Student: Which surface of the target, aromatic-ring-hydroxylating dioxygenase subunit beta, does this minibinder cover?

Target: MMRAEPIRSLSARDLHYELQKLYAAYAECIDDGDLEQWPEFFTEACLYKIVPRENYDRNLPLAIWLSESKGMLKDRVVTIRQTSMYAPRYMRHLISGISARDWQGDVLAVQANYLVLETLMNEFTRVFNAGRYIDQIVVENDRLKFKQKLCVFDSVIVPNTLVFPI

Starting binder: QYTYIQFYFSGKMRKEEVESLREYVRRVVRYQRDPEQLIQFLQNVINFLRQKLRESKDPEEREAILRLLRFVERERRRAIRRAQ

The predicted pose of the binder on its target:
Amino acid sequence: MMRAEPIRSLSARDLHYELQKLYAAYAECIDDGDLEQWPEFFTEACLYKIVPRENYDRNLPLAIWLSESKGMLKDRVVTIRQTSMYAPRYMRHLISGISARDWQGDVLAVQANYLVLETLMNEFTRVFNAGRYIDQIVVENDRLKFKQKLCVFDSVIVPNTLVFPI
Amino acid sequence: QYTYIQFYFSGKMRKEEVESLREYVRRVVRYQRDPEQLIQFLQNVINFLRQKLRESKDPEEREAILRLLRFVERERRRAIRRAQ
């Protein structure tokens, strides 16, 4: 359960294993519908953005989703719970290619590939969204937390029904 | 069908923010094939721009928002006509 050594003391190999666990837990949280826990993956002051790849590559300012604190993430979860205007569906996050750079001060820059599948009732599974996480991770109380998560999606547009976190 | 996409900028809508949103609207108009979804998206952008206009006191920002709003309103009218 708990490591014997602090996260900052881990070898690159052991740090990578901790990152694999973080991203696995993140995906499971959302996919199991445990949305109230989703903001707890972030620090109090944080940034969560969903942006088109073209905008990211060109440094254009539009985000499709922008939350600038854990409180704003919690507010979004309340909004999701209060709406009944979307068709029921299963979501599945597949996260791979986790790559970390060296620590820069207190911050670890991490990238990963993501694929989100969706399955509506009586339909075959389809790709909902795919792209890259461009993340900044810190250690808080000996746990890895997102200070920043940029979900950079590859499609030209996203459906109006972008409800759940990527 | 309720739309959950919200458009976000940090701070004021300067020229680059307005153009970024205009470009995304053009992408949606070009690539969204479901007329109802297109109309809902365009209405959401109109609502967002009206909110930004209510918040703005800067004449340059207000003018840029108004020009974009007219463009999006035209696109919405066109989308409605095609759906009929």
């Amino acid at each position: 359960m708990m490591r014997a050594e602090p996260i900052r003391s881990l070898s690159a190999r052991d740090l990578h294993y901790e990152l694999q666990k973080l991203y696995a837990a993140y995906a499971e949280c959302i996919d199991d519908g445990d949305l109230e826990q989703w903001p707890e993956f972030f620090t109090e002051a944080c940034l969560y953005k969903i942006v088109p790849r073209e905008n990211y590559d060109r440094n254009l300012p539009l985000a499709i989703w922008l939350s600038e604190s854990k409180g704003m993430l919690k507010d979004r979860v309340v909004t999701i719970r209060q709406t009944s205007m979307y068709a029921p569906r299963y979501m599945r996050h597949l996260i791979s290619g986790i790559s970390a750079r060296d620590w820069q001060g207190d911050v670890l820059a991490v990238q990963a590939n993501y694929l989100v599948l969706e399955t509506l009732m009586n339909e075959f599974t389809r790709v909902f969204n795919a792209g890259r996480y461009i993340d900044q991770i810190v250690v808080e109380n000996d746990r890895l937390k997102f200070k920043q998560k940029l979900c950079v999606f590859d499609s030209v547009i996203v459906p109006n029904t972008l409800v759940f976190p990527i | 069908q309720y739309t959950y996409i919200q458009f976000y900028f940090s701070g004021k809508m300067r020229k680059e923010e307005v153009e970024s949103l205009r470009e995304y609207v053009r992408r949606v108009v070009r690539y969204q094939r479901d007329p109802e979804q297109l109309i809902q998206f365009l209405q959401n952008v109109i609502n967002f721009l009206r909110q930004k206009l209510r918040e703005s006191k800067d004449p340059e920002e207000r003018e840029a928002i108004l020009r974009l709003l007219r463009f999006v309103e035209r696109e919405r009218r066109r989308a409605i006509r095609r759906a009929q």

Tutor: It covers a largely hydrophobic stretch from Leu60 to Leu66, the loop around Val156 and Ile157, and a polar helix bearing Glu54, Asn55 and Arg58. All structures and binding changes here are computed, with nothing measured experimentally.

Student: What about p.Phe9Tyr and p.Glu23Trp? Binder Phe9 rests on target Pro61 and Leu62, while Glu23 pairs with target Arg58 near the like-charged Glu54.

Tutor: They are expected to reduce affinity. Trp23 lies against target Arg58 and Leu60 without a salt bridge, and Tyr9 leaves its hydrophobic contacts. Either could be costly.

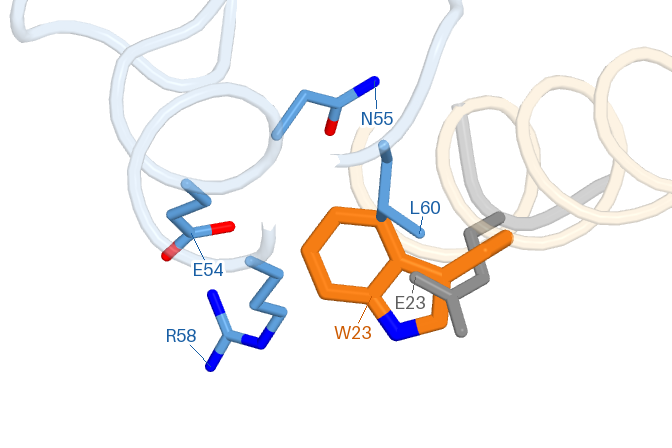
Binder p.Glu23Trp, old side chain gray and new orange, with target Glu54, Arg58 and Leu60 in blue. Here and below, any dashes link polar atoms that lie close in one sampled model; the text goes by what most predictions agree on, which may be fewer bonds.

Student: And p.Tyr4Gly with p.Ser20Ala? Binder Tyr4 hydrogen-bonds to target Arg76 and Thr83, and Ser20 to the target's Leu62 backbone.

Tutor: A predicted loss. Gly4 only grazes target Asn160, and Ala20 meets target Leu60 and Pro61, perhaps too little to replace those bonds.

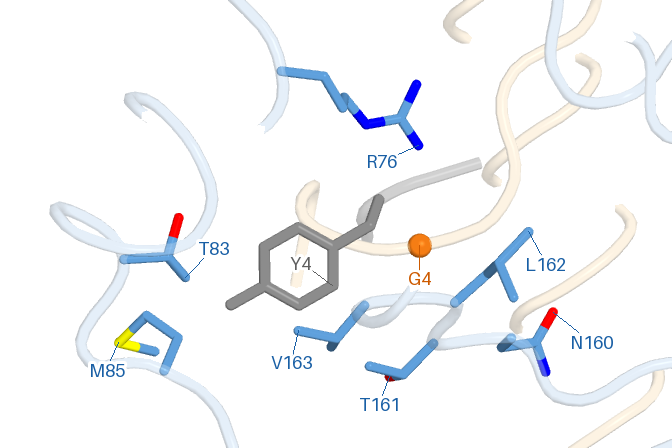
Binder p.Tyr4Gly with target Arg76, Thr83 and Asn160.

Student: Suppose p.Ser20Ala comes with p.Gln1Gly, p.Glu23Ala and p.Gln37Asp? Binder Gln1 brushes target Met85, and Gln37 hydrogen-bonds to target Asn160.

Tutor: That is predicted to impair binding, so the start remains the running best. Asp37 keeps only its backbone bond, and the salt bridge to target Arg58 disappears. Lost polar contacts may be responsible.

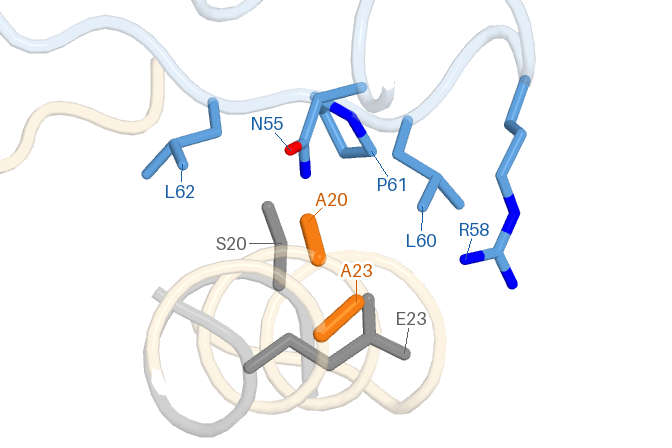
Binder p.Ser20Ala and p.Glu23Ala with target Arg58, Pro61 and Leu62.

Student: How about p.Tyr8Asn, p.Glu16Asp, p.Arg27Trp and p.Gln32Lys? The old residues respectively cover target Ile64 to Leu66, touch Pro61, pair with Glu54 and graze Ile157.

Tutor: The predicted loss is large. The binder has no reliable placement, so contacts cannot identify the cause.

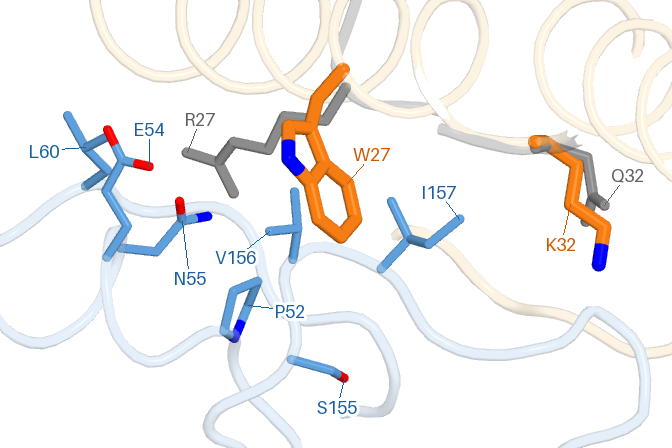
Binder p.Arg27Trp and p.Gln32Lys, overlaid on the earlier pose, with target Glu54 and Ile157.

Student: What of p.Ser20Gly, p.Glu23Ser, p.Val28Tyr and p.Tyr31Glu? The originals contact target Leu62, Arg58, Ile157 and Val156, respectively.

Tutor: This design is expected to enhance affinity and becomes the running best. Gly20's backbone hydrogen-bonds to target Asn55, Ser23 hydrogen-bonds to target Arg58, and binder Glu19 takes over the salt bridge. Tyr28 and Glu31 lie against target Ile157. Less repulsion from target Glu54 may help, though no mutation is isolated, and earlier designs removing Glu23 fare worse.

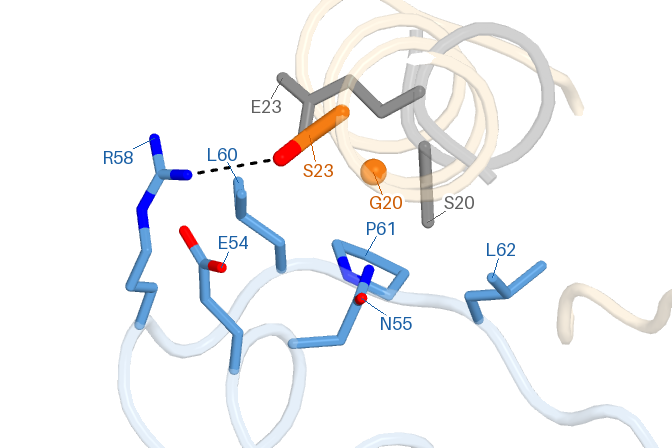
Binder p.Ser20Gly and p.Glu23Ser with target Glu54, Asn55 and Arg58.

Student: From there, what do p.Phe7His and p.Glu17Lys do? Binder Phe7 touches target Leu62 and Ile64, and Glu17 touches target Pro61.

Tutor: They are predicted to impair binding severely, leaving the pose uncertain. Histidine may be too polar for that patch, but the charge reversal could also matter.

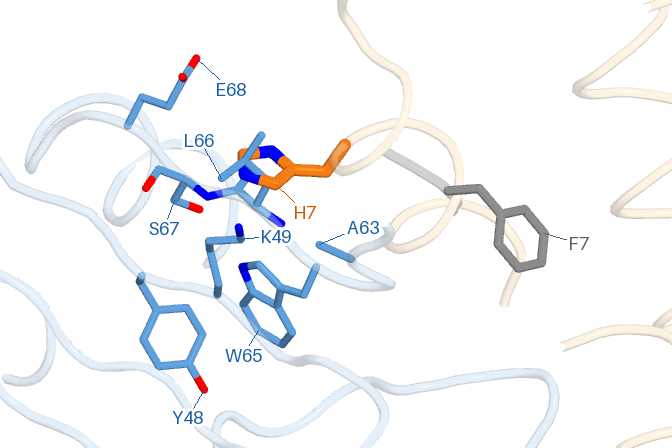
Binder p.Phe7His, overlaid on the earlier pose, with target Ala63, Trp65 and Leu66.

Student: And p.Glu16Gln, p.Glu17Trp, p.Glu19Asp and p.Leu21Gln? The first two sites meet target Pro61, the third Arg58 and Leu60, the fourth Leu62.

Tutor: A large predicted loss, without a dependable pose. Shortening the salt-bridging side chain or making a hydrophobic contact polar might contribute.

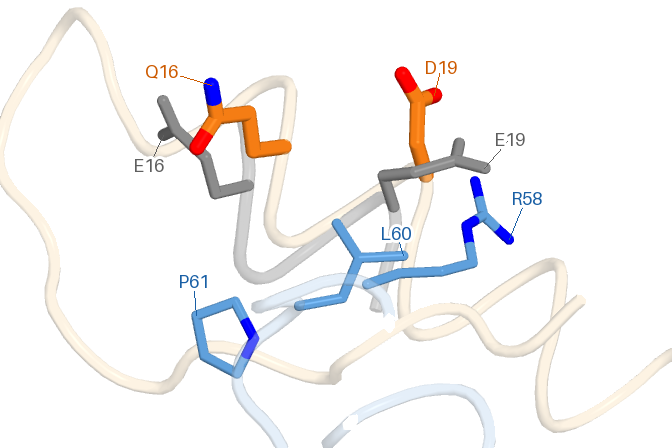
Binder p.Glu16Gln and p.Glu19Asp, overlaid on the earlier pose, with target Arg58, Leu60 and Pro61.

Student: What about p.Phe7Val, p.Tyr8Phe, p.Phe9Tyr and p.Gln37Leu? The binder's aromatics span target Pro61 to Leu66, and its glutamine bonds to target Asn160.

Tutor: These are expected to reduce affinity sharply. New contacts are uncertain, though the loop may need particular ring shapes.

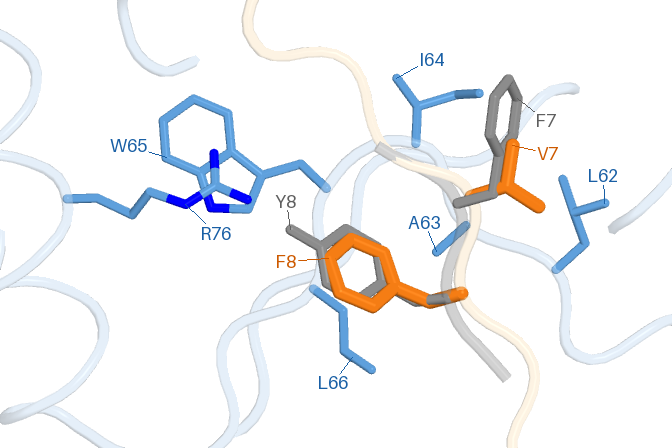
Binder p.Tyr8Phe and p.Phe7Val with target Leu62 to Leu66 and Arg76.

Student: Take p.Gln6Met, p.Glu16Trp, p.Arg27Trp and p.Glu31Val. In order, the originals graze target Ile64, touch Pro61, pair with Glu54, and meet Val156 and Ile157.

Tutor: Binding is predicted to suffer greatly, and no trustworthy pose emerges. Tryptophan cannot replace Arg27's salt bridge, which is one possible reason.

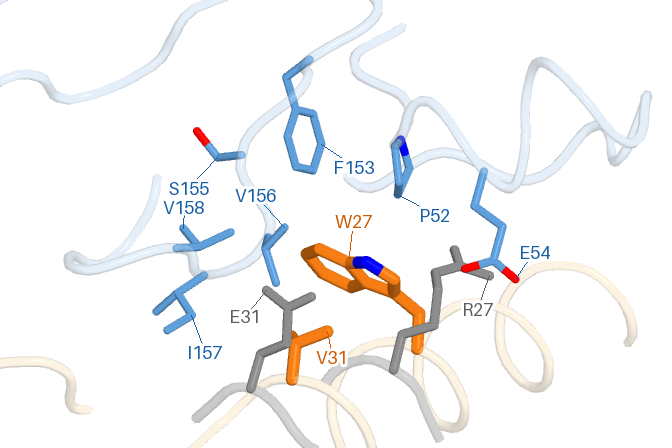
Binder p.Arg27Trp and p.Glu31Val with target Glu54, Val156 and Ile157.

Student: And p.Tyr8Leu, p.Glu16Ala, p.Glu17Thr and p.Gln37His? The tyrosine covers target Ala63 to Leu66, both glutamates touch Pro61, and the glutamine bonds to Asn160.

Tutor: The predicted loss is large, with the placement unresolved. Leucine might cover the target strand less well than a ring, but its effect cannot be separated.

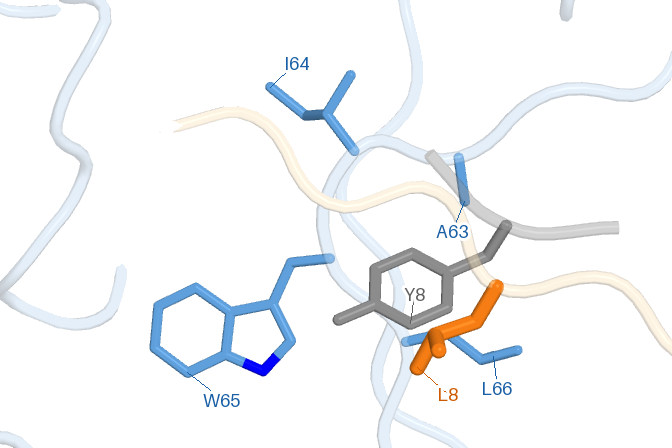
Binder p.Tyr8Leu, overlaid on the earlier pose, with target Ala63 to Leu66.

Student: What about p.Tyr4Gly with p.Phe71Trp? Binder Tyr4 now rests only on target Thr161, and binder Phe71 has no lasting target contact.

Tutor: A predicted gain, making this the running best. Gly4 skims target Asn160, and binder Tyr28 also reaches target Val156. Tyr4 has already lost its starting hydrogen bonds, so removing it may cost less here. Still, the contacts do not clearly explain the gain or single out either mutation.

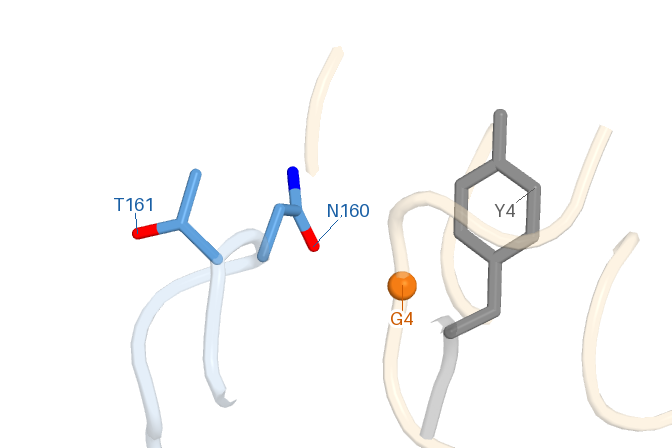
Binder p.Tyr4Gly with target Asn160 and Thr161.

Student: On that design, how do p.Glu19Asp and p.Tyr28Leu fare? Binder Glu19 pairs with target Arg58, and Tyr28 covers target Val156 and Ile157.

Tutor: They are expected to reduce affinity markedly. Asp19 loses the salt bridge, and Leu28 keeps only target Val156. Both may be too short.

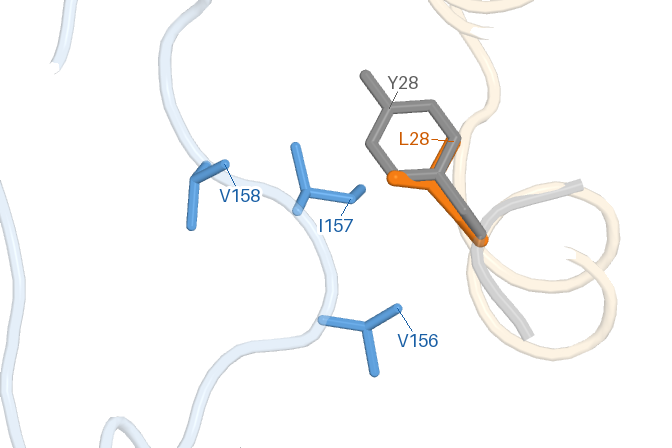
Binder p.Tyr28Leu with target Val156, Ile157 and Val158.

Student: And p.Ser10Asn with p.Glu17Tyr? Binder Ser10 brushes target Leu66 and Glu68, while Glu17 meets target Pro61.

Tutor: A large predicted loss. Asn10 hydrogen-bonds to target Glu68 and Tyr17 adds target Leu62, but binder Phe9 loses that leucine and Glu19 leaves target Leu60. The new contacts may displace more useful ones.

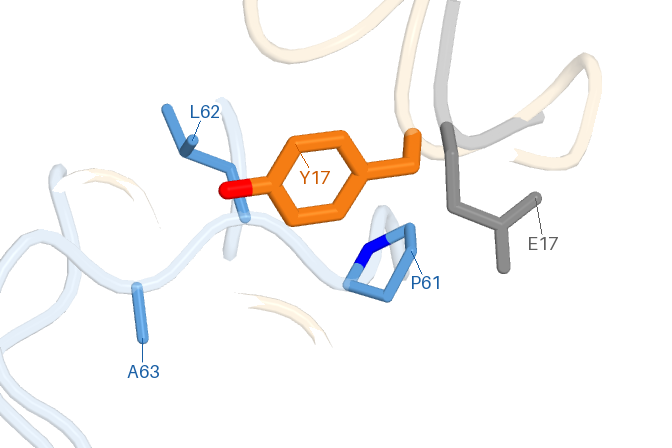
Binder p.Glu17Tyr with target Pro61, Leu62 and Ala63.

Student: What of p.Ile5Val and p.Phe9Tyr? Binder Ile5 touches target Ile64 and Val158, and Phe9 touches target Pro61 and Leu62.

Tutor: The pair is predicted to impair binding strongly. Val5 misses target Ile64, and Tyr9 shifts to target Ala63 and Leu66. Tyr9 also moves in the first design, suggesting its hydroxyl suits the original site poorly.

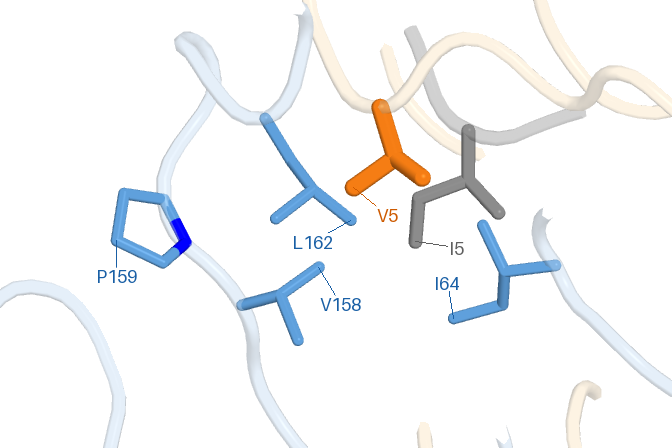
Binder p.Ile5Val with target Ile64 and Val158.

Student: Consider p.Phe7Val, p.Ser10Asn, p.Tyr24Met and p.Glu31Val. Binder Tyr24 lies on target Pro52 and Leu62 and bonds to Val156's backbone. The others respectively touch target Leu62, graze Glu68 and meet Ile157.

Tutor: Affinity is expected to fall steeply, with no convincing pose. Methionine lacks tyrosine's ring and hydroxyl, which could be part of the cause.

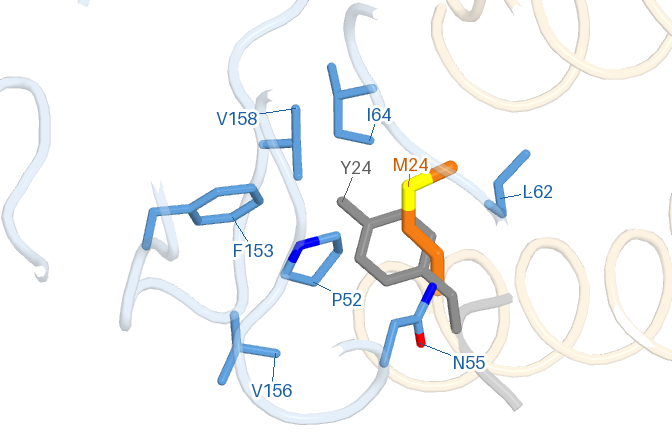
Binder p.Tyr24Met with target Pro52, Leu62 and Val156.

Student: How about p.Glu16Ala, p.Glu17Asp, p.Leu21Pro and p.Glu31Ile? The first two sites touch target Pro61, the third Leu62, the fourth Val156 and Ile157.

Tutor: They bring a large predicted loss. Of these four, only Ala16 loses contact, but binder Ser23 and Tyr24 lose their hydrogen bonds to the target. Proline may distort their helix.

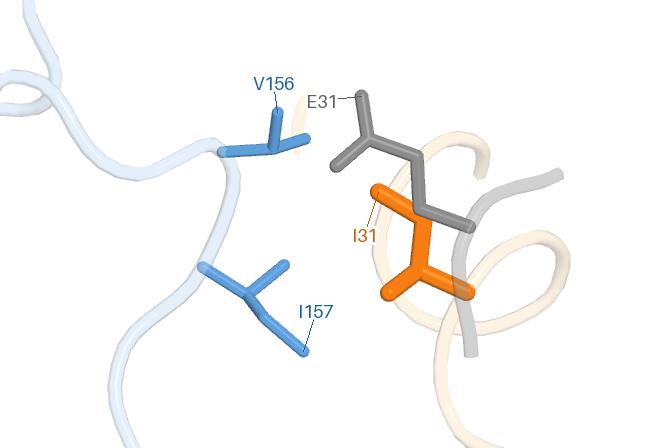
Binder p.Glu31Ile with target Val156 and Ile157.

Student: And p.Phe7Leu, p.Phe9Met, p.Ser10Arg and p.Arg27Tyr? Both phenylalanines touch target Leu62, the serine skims Glu68, and the arginine pairs with Glu54.

Tutor: They are expected to reduce affinity greatly. Leu7 and Met9 retain their partners, and Arg10 pairs with target Glu68. That may not offset losing the salt bridge to target Glu54 and Ser23's bond to target Arg58.

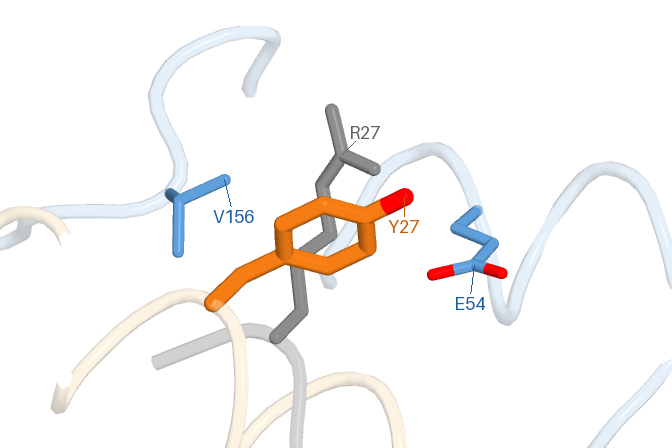
Binder p.Arg27Tyr with target Glu54 and Val156.

Student: Which design is best overall?

Tutor: The one carrying p.Tyr4Gly, p.Ser20Gly, p.Glu23Ser, p.Val28Tyr, p.Tyr31Glu and p.Phe71Trp. It shows a large predicted gain over the start and a confidently modelled interface.

Its sequence: QYTGIQFYFSGKMRKEEVEGLRSYVRRYVREQRDPEQLIQFLQNVINFLRQKLRESKDPEEREAILRLLRWVERERRRAIRRAQ

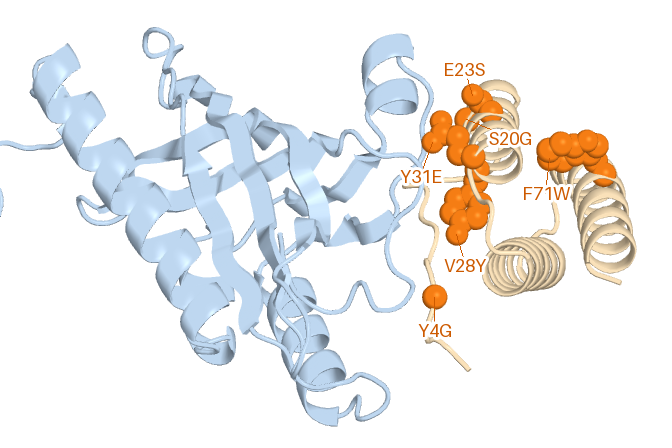
The final complex, target pale blue and binder pale orange, with side chains that differ from the start as orange spheres.

Student: So what does this target want from a binder?

Tutor: The predictions favor hydrophobic cover of target Pro61 to Leu66 by binder Ile5, Phe7, Tyr8, Phe9 and Leu21, with binder Tyr24 and Tyr28 laying rings against the target's Val156 loop. At the polar helix, they favor binder Glu19 and Ser23 engaging target Arg58, a small Gly20 beside target Asn55, and a positive Arg27 opposite target Glu54.

They disfavor shortening the hydrophobic or salt-bridging side chains, tyrosine at binder position 9, proline at 21, aromatics at 27, and trading established contacts for new ones at target Glu68. Because the mutations come in groups, each single-position preference remains an inference.